# Fitting a Minibinder to a Phytophthora RNase III Domain

The binder covers a mostly helical surface, where hydrophobic side chains lie among charged ones beside a loop. This surface belongs to an RNase III domain-containing protein from Phytophthora, and the sequence shown may be just one domain of it.

Target: MASAKPTYVKGRVTISAGALESLIGAIYLDQGMETAMKFVTTHILPRAVEYATRDVIWEPIVELQNLLQGHYYGQPVYKYIPAPLNASKYTVELYVKGRPILKVSADSYKLARGRAAEAAYWHFEKLLGPAS

Starting binder, 80 residues: SAEVRFIKGLIQVLQESDSPMEQLLTIELIKGQVARTPMSERDIRRFIRDVNRPADPNGPYSEDVRQVARETIDILRAKQ

Folding the sequences together gives this model.
Amino acid sequence: MASAKPTYVKGRVTISAGALESLIGAIYLDQGMETAMKFVTTHILPRAVEYATRDVIWEPIVELQNLLQGHYYGQPVYKYIPAPLNASKYTVELYVKGRPILKVSADSYKLARGRAAEAAYWHFEKLLGPAS
Amino acid sequence: SAEVRFIKGLIQVLQESDSPMEQLLTIELIKGQVARTPMSERDIRRFIRDVNRPADPNGPYSEDVRQVARETIDILRAKQ
């Protein structure tokens, strides 16, 4: 295999070309290997990287809870700031250990909660270290 | 880890795939990536659970895919 190789970098996910070549080696036939590599890099890897990235982004409420629980740092508590029935913005304030951490507004309480959890995750990950 | 999340992504590609060739290539990638990735006991148990589905003798996958899935489970158990 030539040393010139694609490297996938998307958010926090990076995949070396050497690792890909090792993984595909067992399906080798001259024409089959080249065809398999093209199929993998065109159709499989972009989807797998996207799912890996989206999965991390998609579960911020769960990830924040796990991070804080793993460090014995309490539980996140969300305060839903009252809004009129026809409001266009809904605000959530996030508390940890009884202290306000941040406040987020979005088009719904669910969206605001998710964004608050995501922002808090990176704050506490920097402060406490990664999840166990 | 980024490597563990990548394995999760590959498993999702496998679960969504209707193509036998794509399924086989994807499970081979999962096997190879599992073999070279250090991972926690929690991740090992998670991946054994996930790969047992394509290994299921009553499932919809081909015997070639099931065989690679069983090999992958063997690799995961050896890490325990």
């Amino acid at each position: 295999m030539a040393s010139a190789k694609p490297t996938y970098v998307k958010g926090r996910v990076t995949i070396s070309a050497g690792a890909l070549e090792s993984l595909i080696g067992a399906i080798y036939l001259d024409q089959g290997m080249e065809t398999a590599m093209k199929f993998v890099t065109t159709h499989i890897l972009p989807r797998a990287v996207e799912y890996a990235t989206r999965d991390v982004i998609w579960e911020p409420i769960v990830e924040l809870q796990n991070l804080l629980q793993g460090h014995y740092y309490g539980q996140p508590v969300y305060k839903y700031i009252p809004a009129p029935l026809n409001a266009s913005k809904y605000t959530v304030e996030l508390y940890v250990k009884g202290r306000p951490i941040l406040k987020v507004s979005a088009d719904s309480y669910k969206l605001a909660r998710g964004r608050a959890a995501e922002a808090a995750y990176w704050h506490f990950e920097k402060l406490l270290g990664p999840a166990s | 880890s980024a490597e563990v999340r990548f394995i999760k992504g590959l498993i999702q590609v496998l679960q969504e795939s209707d193509s036998p060739m794509e399924q086989l290539l994807t499970i081979e990638l999962i096997k190879g990536q599992v073999a070279r990735t250090p991972m926690s006991e929690r991740d090992i148990r998670r991946f054994i659970r996930d790969v047992n589905r394509p290994a299921d003798p009553n499932g919809p996958y081909s015997e070639d895919v099931r065989q690679v899935a069983r090999e992958t489970i063997d690799i995961l158990r050896a890490k325990q």

All structures and outcomes here are computed predictions, with no binding measured.

At the start, the binder's first helix lies against target A48, Y51 and their neighbours, while its second covers target L23, I27, F39 and I44. Each mutant is made from, and compared with, the best design so far, called the incumbent.

## 1. D50→I

Problem: Binder D50, in helix 3, has no lasting contact with the target. What does D50→I do?

Solution: The edit is expected to help, and this mutant becomes the incumbent. I50 and binder K8 settle against target W58, although K8 loses its salt bridge to target D55 and binder R5 leaves target V56. An uncharged side chain probably suits the tryptophan ring better than a carboxylate.

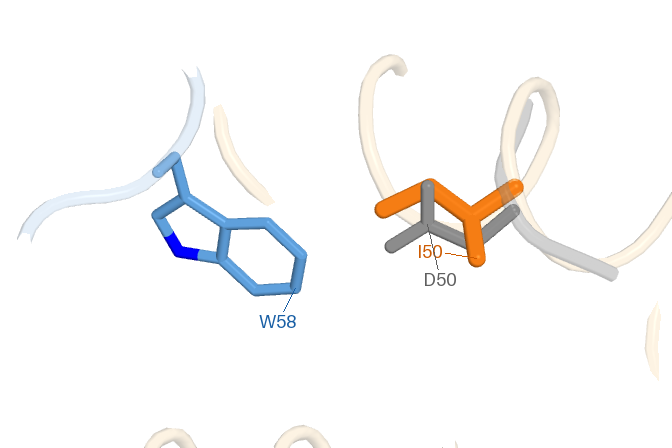
D50→I beside target W58, with the old binder laid onto the new pose, the old side chain gray, the new one orange and target residues blue. These views use one predicted model apiece and draw its polar contacts as dashes; some don't hold up in repeat predictions, and the text doesn't count them.

## 2. E28→Q and I50→Y

Problem: Binder E28, in helix 2, rests on target I27, and binder I50 on target W58. How do E28→Q and I50→Y fare together?

Solution: Predicted binding is about the same, so the incumbent stays. Y50 still meets W58, while Q28 only grazes target L23. Position 50 seems to accept an aromatic ring too.

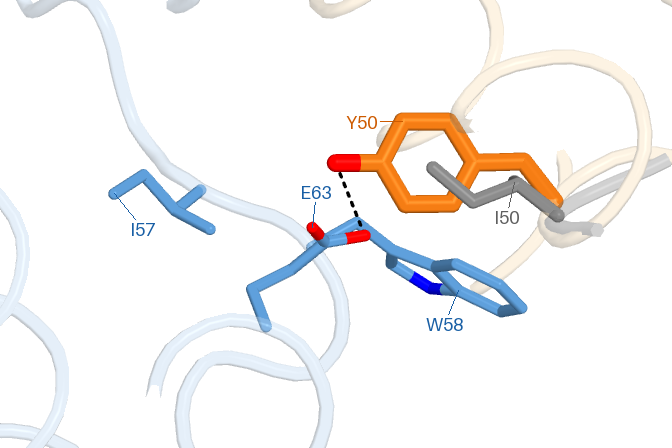
I50→Y near target I57, W58 and E63, with the old binder laid onto the new pose.

## 3. P57→E

Problem: Binder P57 sits in a loop without a regular target partner. Does P57→E matter?

Solution: The prediction hardly moves, and the edit is dropped. E57 finds no partner either, which probably explains the indifference, though binder R5 slips off target D55.

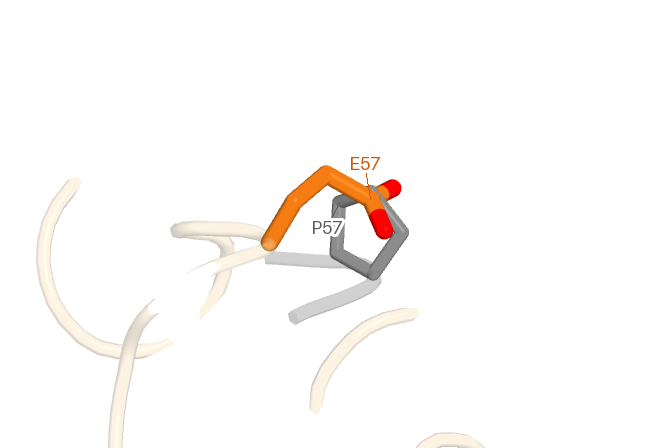
P57→E, with no target residue close enough to draw.

## 4. V13→Y

Problem: Binder V13, in helix 1, nestles against target R47, A48 and Y51. What follows from V13→Y?

Solution: A large predicted loss leaves the incumbent in place. The mutant cannot be positioned reliably on the target, perhaps because tyrosine is too big for the space valine fills.

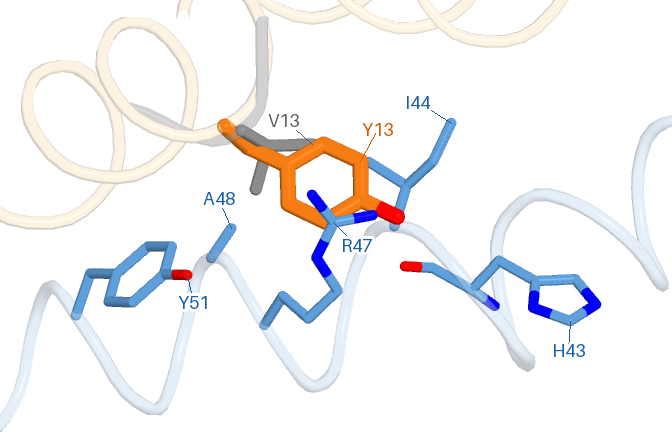
V13→Y laid onto the earlier pose, among target H43, I44, R47, A48 and Y51.

## 5. L25→P

Problem: Binder L25, in helix 2, touches target I27, F39, V40 and I44. What would you expect of L25→P?

Solution: Predicted binding holds level, and the incumbent stands. P25 meets target L23, I27, Y28 and I44, while other binder residues lose contacts with target F39, V40 and R47. Proline usually strains a helix, and the contacts do not explain this tolerance.

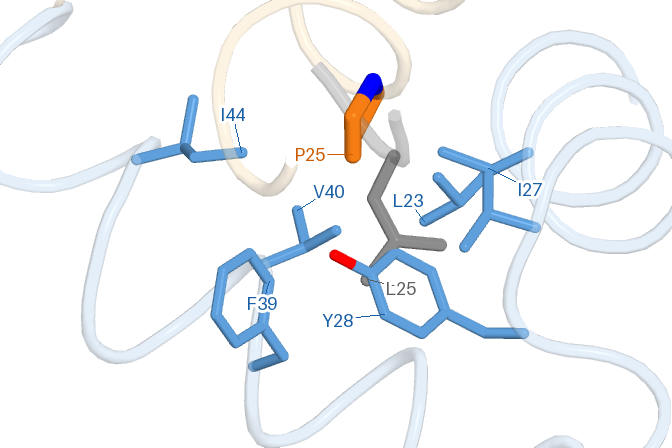
L25→P among target L23, I27, Y28, F39, V40 and I44.

## 6. K8→R and T26→I

Problem: Binder K8, in helix 1, lies on target W58, and T26, in binder helix 2, brushes target I44. What comes of K8→R with T26→I?

Solution: The pair is expected to hurt badly and is discarded. No dependable binding arrangement emerges. Either larger side chain might cause crowding, but their effects cannot be separated.

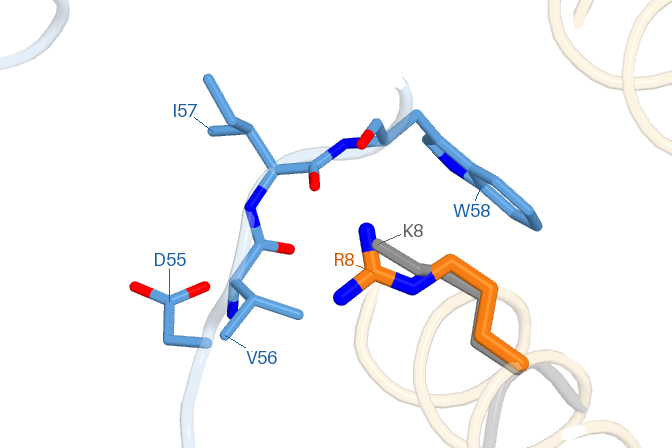
K8→R laid onto the earlier pose, near target D55, V56, I57 and W58.

## 7. Q12→R and E28→R

Problem: Binder Q12, in helix 1, touches target Y51, and binder E28 touches target I27. How does the interface respond to Q12→R and E28→R?

Solution: Predicted binding is stronger, and both edits enter the incumbent. R12 lies along target Y51, V56 and P60, hydrogen-bonds to the backbone of target I57 and forms a salt bridge with target E118, despite the like charge of target R54 nearby. R28 stays on I27. Binder Q15 and S17 gain backbone hydrogen bonds with target K110, and binder E16 reaches target L111. The reach and charge of R12 offer a plausible explanation, though neither edit is tested alone.

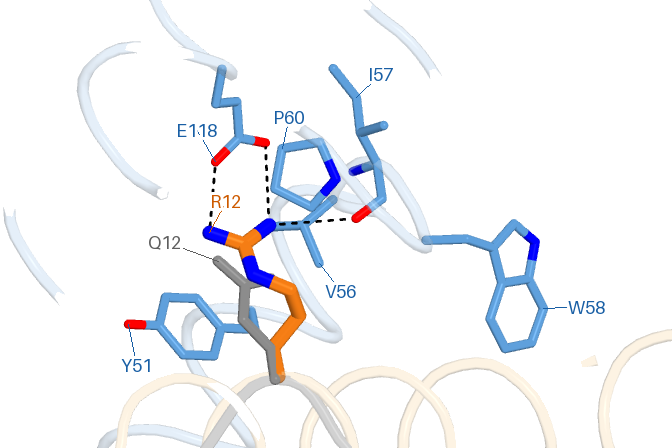
Q12→R among target Y51, V56, I57, W58, P60 and E118, with the old binder laid onto the new pose.

## 8. S19→D and F47→L

Problem: Binder loop residue S19 has no consistent target contact, while F47, in binder helix 3, leans on target W58. Where do S19→D and F47→L lead?

Solution: They bring a predicted gain and are carried forward. D19 skims target F39, and L47 keeps W58. Binder V4 joins it there, binder K8 reaches target V56, and binder R46 pairs with target E63. Binder R12 is no longer close to target R54, but binder R49 loses its salt bridge to target E59. The smaller leucine may let the binder settle around W58, although either edit could be responsible.

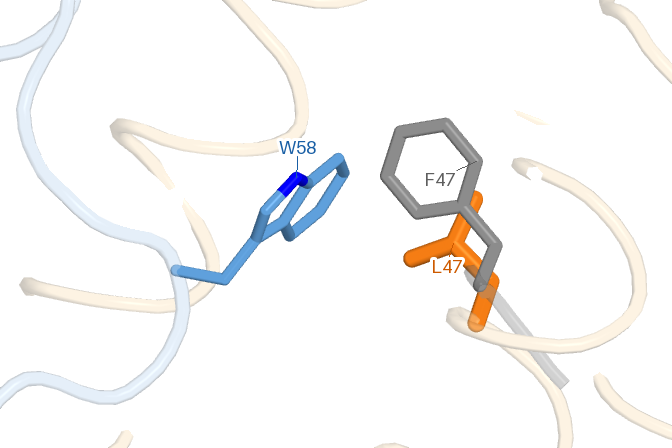
F47→L beside target W58.

## 9. R28→K and R36→A

Problem: In binder helix 2, R28 contacts target I27 and R36 has no settled partner. What happens with R28→K and R36→A?

Solution: The prediction is a draw, so neither is kept. K28 retains I27 and adds a salt bridge with target D30. A new charge pair apparently need not improve a design.

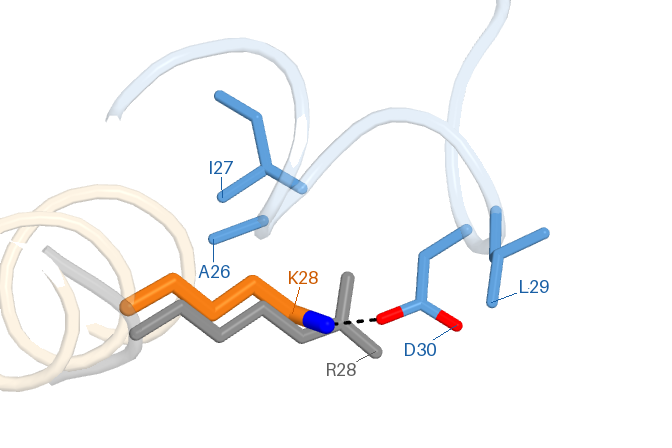
R28→K near target A26, I27, L29 and D30.

## 10. V13→N

Problem: Binder V13 sits against target R47, A48 and Y51. How does V13→N, polar and similar in size, compare?

Solution: Predicted binding is far weaker, and valine stays. With no trustworthy pose, the reason is an inference: burying an amide here may cost hydrogen bonds to water that the target cannot replace.

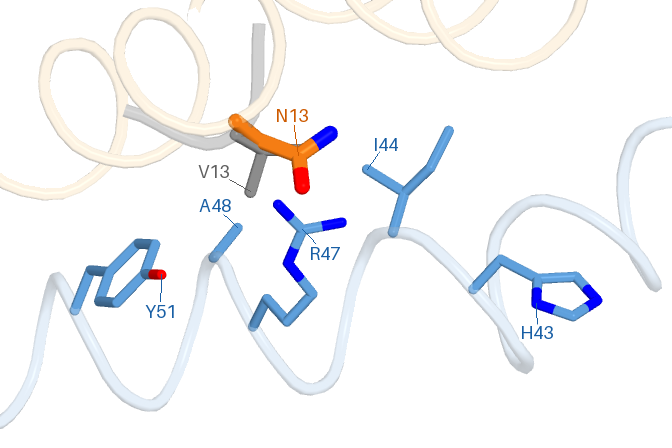
V13→N laid onto the earlier pose, among target H43, I44, R47, A48 and Y51.

## 11. V13→D

Problem: Besides target A48 and Y51, binder V13 touches the target's positive R47. What about the negative charge of V13→D?

Solution: The predicted loss is severe, and the incumbent remains. The binder again lacks a convincing placement. Taken together, tyrosine, asparagine and aspartate suggest that this site needs something both compact and nonpolar.

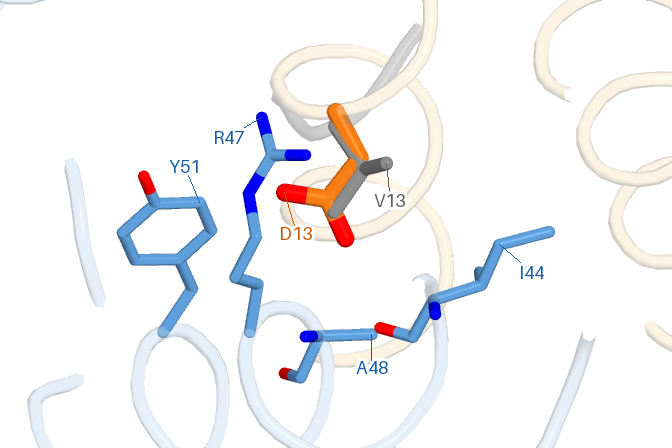
V13→D laid onto the earlier pose, among target I44, R47, A48 and Y51.

## 12. Q33→F

Problem: Binder Q33, in helix 2, makes no persistent target contact. What is the effect of Q33→F?

Solution: It is expected to hurt greatly and is set aside. The pose becomes uncertain. The ring might crowd the area near target L23, but the contacts give no explanation.

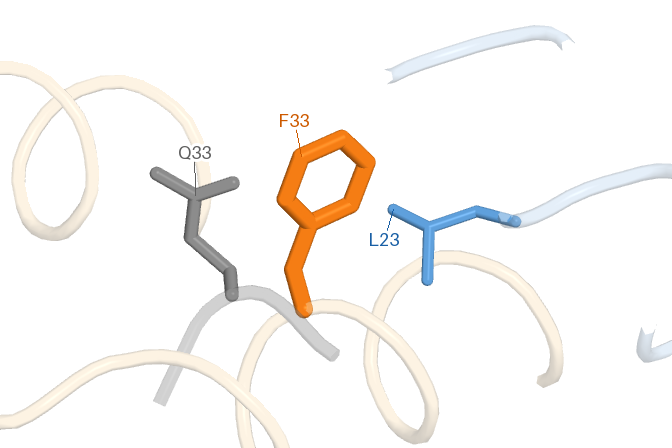
Q33→F near target L23.

## 13. R12→W

Problem: Binder R12 touches target Y51, V56 and P60, bonds to the target's I57 backbone and pairs with its E118. How does R12→W perform?

Solution: Predicted binding weakens, so arginine stays. W12 preserves the packing and the hydrogen bond, but it touches E118 without forming a salt bridge. The positive charge probably matters.

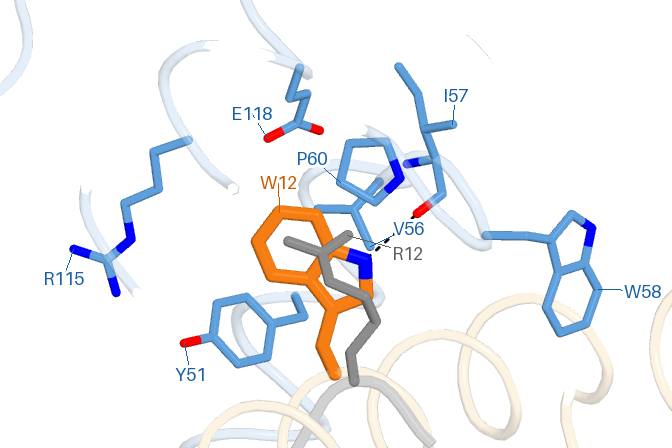
R12→W among target Y51, V56, I57, W58, P60, R115 and E118.

## 14. F6→Y

Problem: Binder F6, in helix 1, rests on target L45 and A48. What does the added hydroxyl of F6→Y change?

Solution: The edit is predicted to be neutral and is not adopted. Y6 also reaches target I15 and L23, while binder R46 loses its salt bridge to target E63. There seems to be room for the hydroxyl, but no net reward.

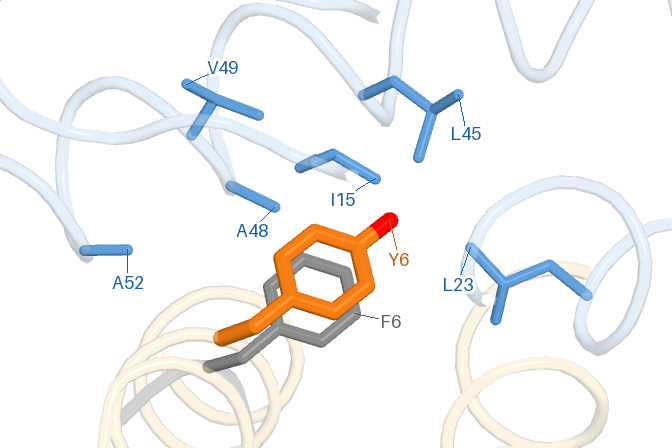
F6→Y among target I15, L23, L45, A48, V49 and A52.

## 15. R12→K and E22→K

Problem: Binder R12 stretches from target Y51 to E118. E22, in binder helix 2, touches target F39 and I44 and forms a salt bridge with target R47. What do R12→K and E22→K yield?

Solution: Modelled binding is much weaker, and both are rejected. No reliable pose is found. Reversing the charge beside R47 could turn attraction into repulsion, though this mutant cannot apportion the blame.

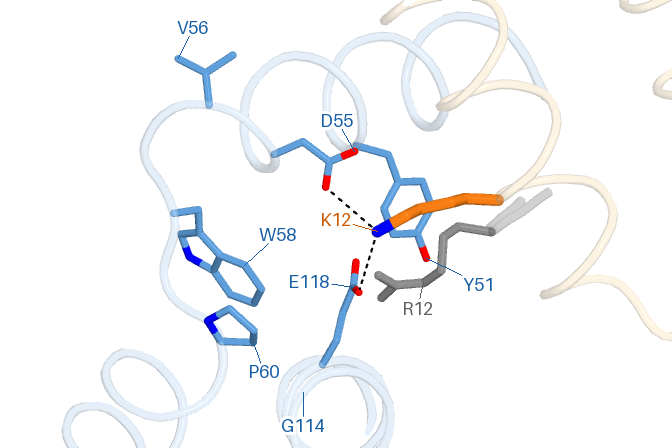
R12→K near target Y51, D55, V56, W58, P60 and E118.

## 16. R12→A and R46→I

Problem: Binder R12 spans target Y51, V56, I57, P60 and E118. R46, in binder helix 3, lies on target W58 and pairs with target E63. What results from R12→A with R46→I?

Solution: This is a large predicted loss, and the incumbent holds. A12 retains only Y51, while I46 touches target W58 and W122. The binder shifts, picking up contacts through its I11, R42 and R45 but losing those of V4 and R5. Removing the long arginine at 12 may release an anchor, though the other edit also removes a salt bridge.

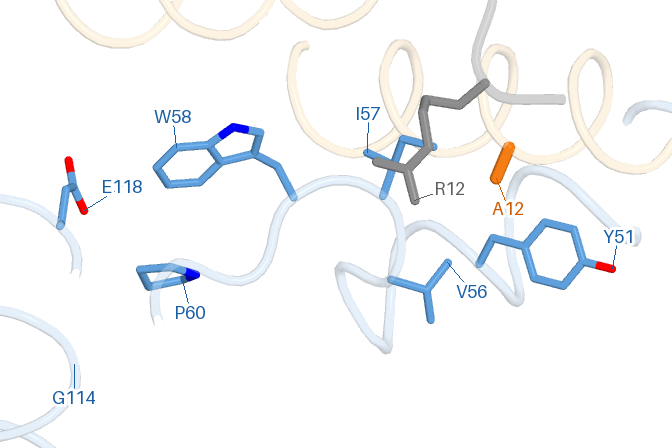
R12→A near target Y51, V56, I57, W58, P60 and E118.

## 17. R5→D and M21→V

Problem: Binder R5, in helix 1, touches target A52 and D55, and M21, in binder helix 2, touches target F39. Which way do R5→D and M21→V move the prediction?

Solution: They are expected to hurt and are left behind. D5 keeps only A52, and V21 stays on F39. Binder K8 loses a salt bridge to D55, and binder R12 leaves target V56. Repulsion between D5 and D55 is plausible, but the shorter valine may contribute.

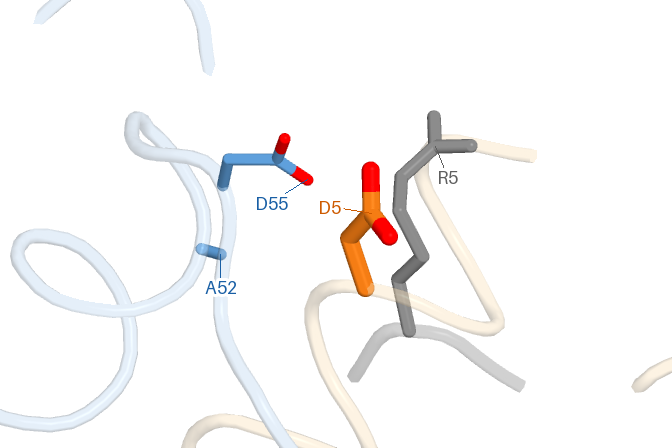
R5→D beside target A52 and D55.

## 18. F6→L and R12→K

Problem: Binder F6 covers target L45 and A48, while binder R12 runs past target Y51, V56 and P60 to E118. How do F6→L and R12→K turn out?

Solution: The result is a predicted loss, so the incumbent is unchanged. L6 makes only glancing contacts. K12 keeps the salt bridge and backbone hydrogen bond but misses P60, and binder S17 and D18 lose their links to target K110. Either smaller side chain may underfill its site. Because lysine at 12 permits a pose here, suspicion in mutant 15 leans toward E22→K.

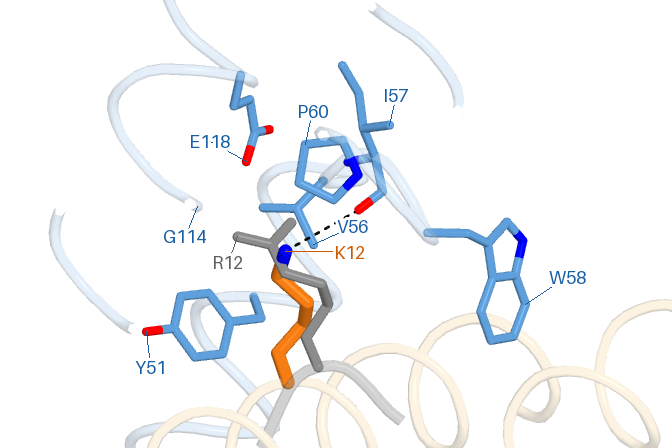
R12→K among target Y51, V56, I57, W58, P60 and E118.

## 19. Q15→I

Problem: Binder Q15, in helix 1, makes a backbone hydrogen bond with target K110. What does Q15→I bring?

Solution: Predicted binding strengthens, and the mutant becomes the incumbent. I15 lightly brushes target W58, E59, P60 and K110, and binder R5 gains a hydrogen bond to the backbone of target A52. A nonpolar side chain may suit this spot, though such faint contacts explain little.

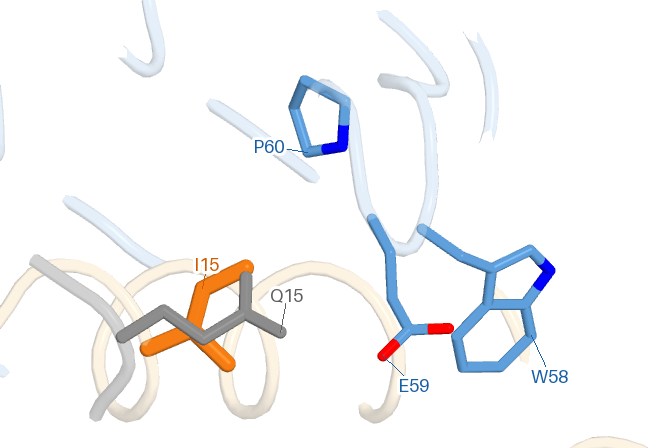
Q15→I near target W58, E59 and P60.

## What this target wants from a binder

Mutant 19 is the best design overall, with a large predicted gain over the start and a confidently modelled interface. It carries Q12→R, Q15→I, S19→D, E28→R, F47→L and D50→I.

Final binder: SAEVRFIKGLIRVLIESDDPMEQLLTIRLIKGQVARTPMSERDIRRLIRIVNRPADPNGPYSEDVRQVARETIDILRAKQ

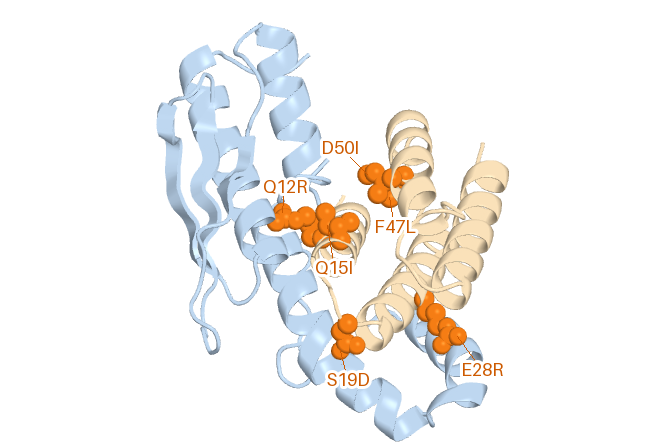
The whole final complex, with the target pale blue, the binder pale orange and side chains that differ from the start as orange spheres.

On binder helix 1, the predictions favor a compact, nonpolar valine at 13 against target R47, A48 and Y51, and a long, positive arginine at 12 reaching target E118. They also favor nonpolar packing around target W58, supplied by binder V4, I11, L47 and I50, with I15 at the edge.

With less certainty, since the evidence comes largely from paired edits, they favor an aromatic ring at binder position 6, positive residues at 5 and 8 near target D55, and glutamate at 22 facing target R47. Helix 2 covers the hydrophobic patch from target L23 to I44 and tolerates some variation at binder positions 25 and 28.

The predictions argue against bulky or polar residues at binder position 13, removing the charge at 12 and placing phenylalanine at 33, and probably against reversing the charges at 5 or 22.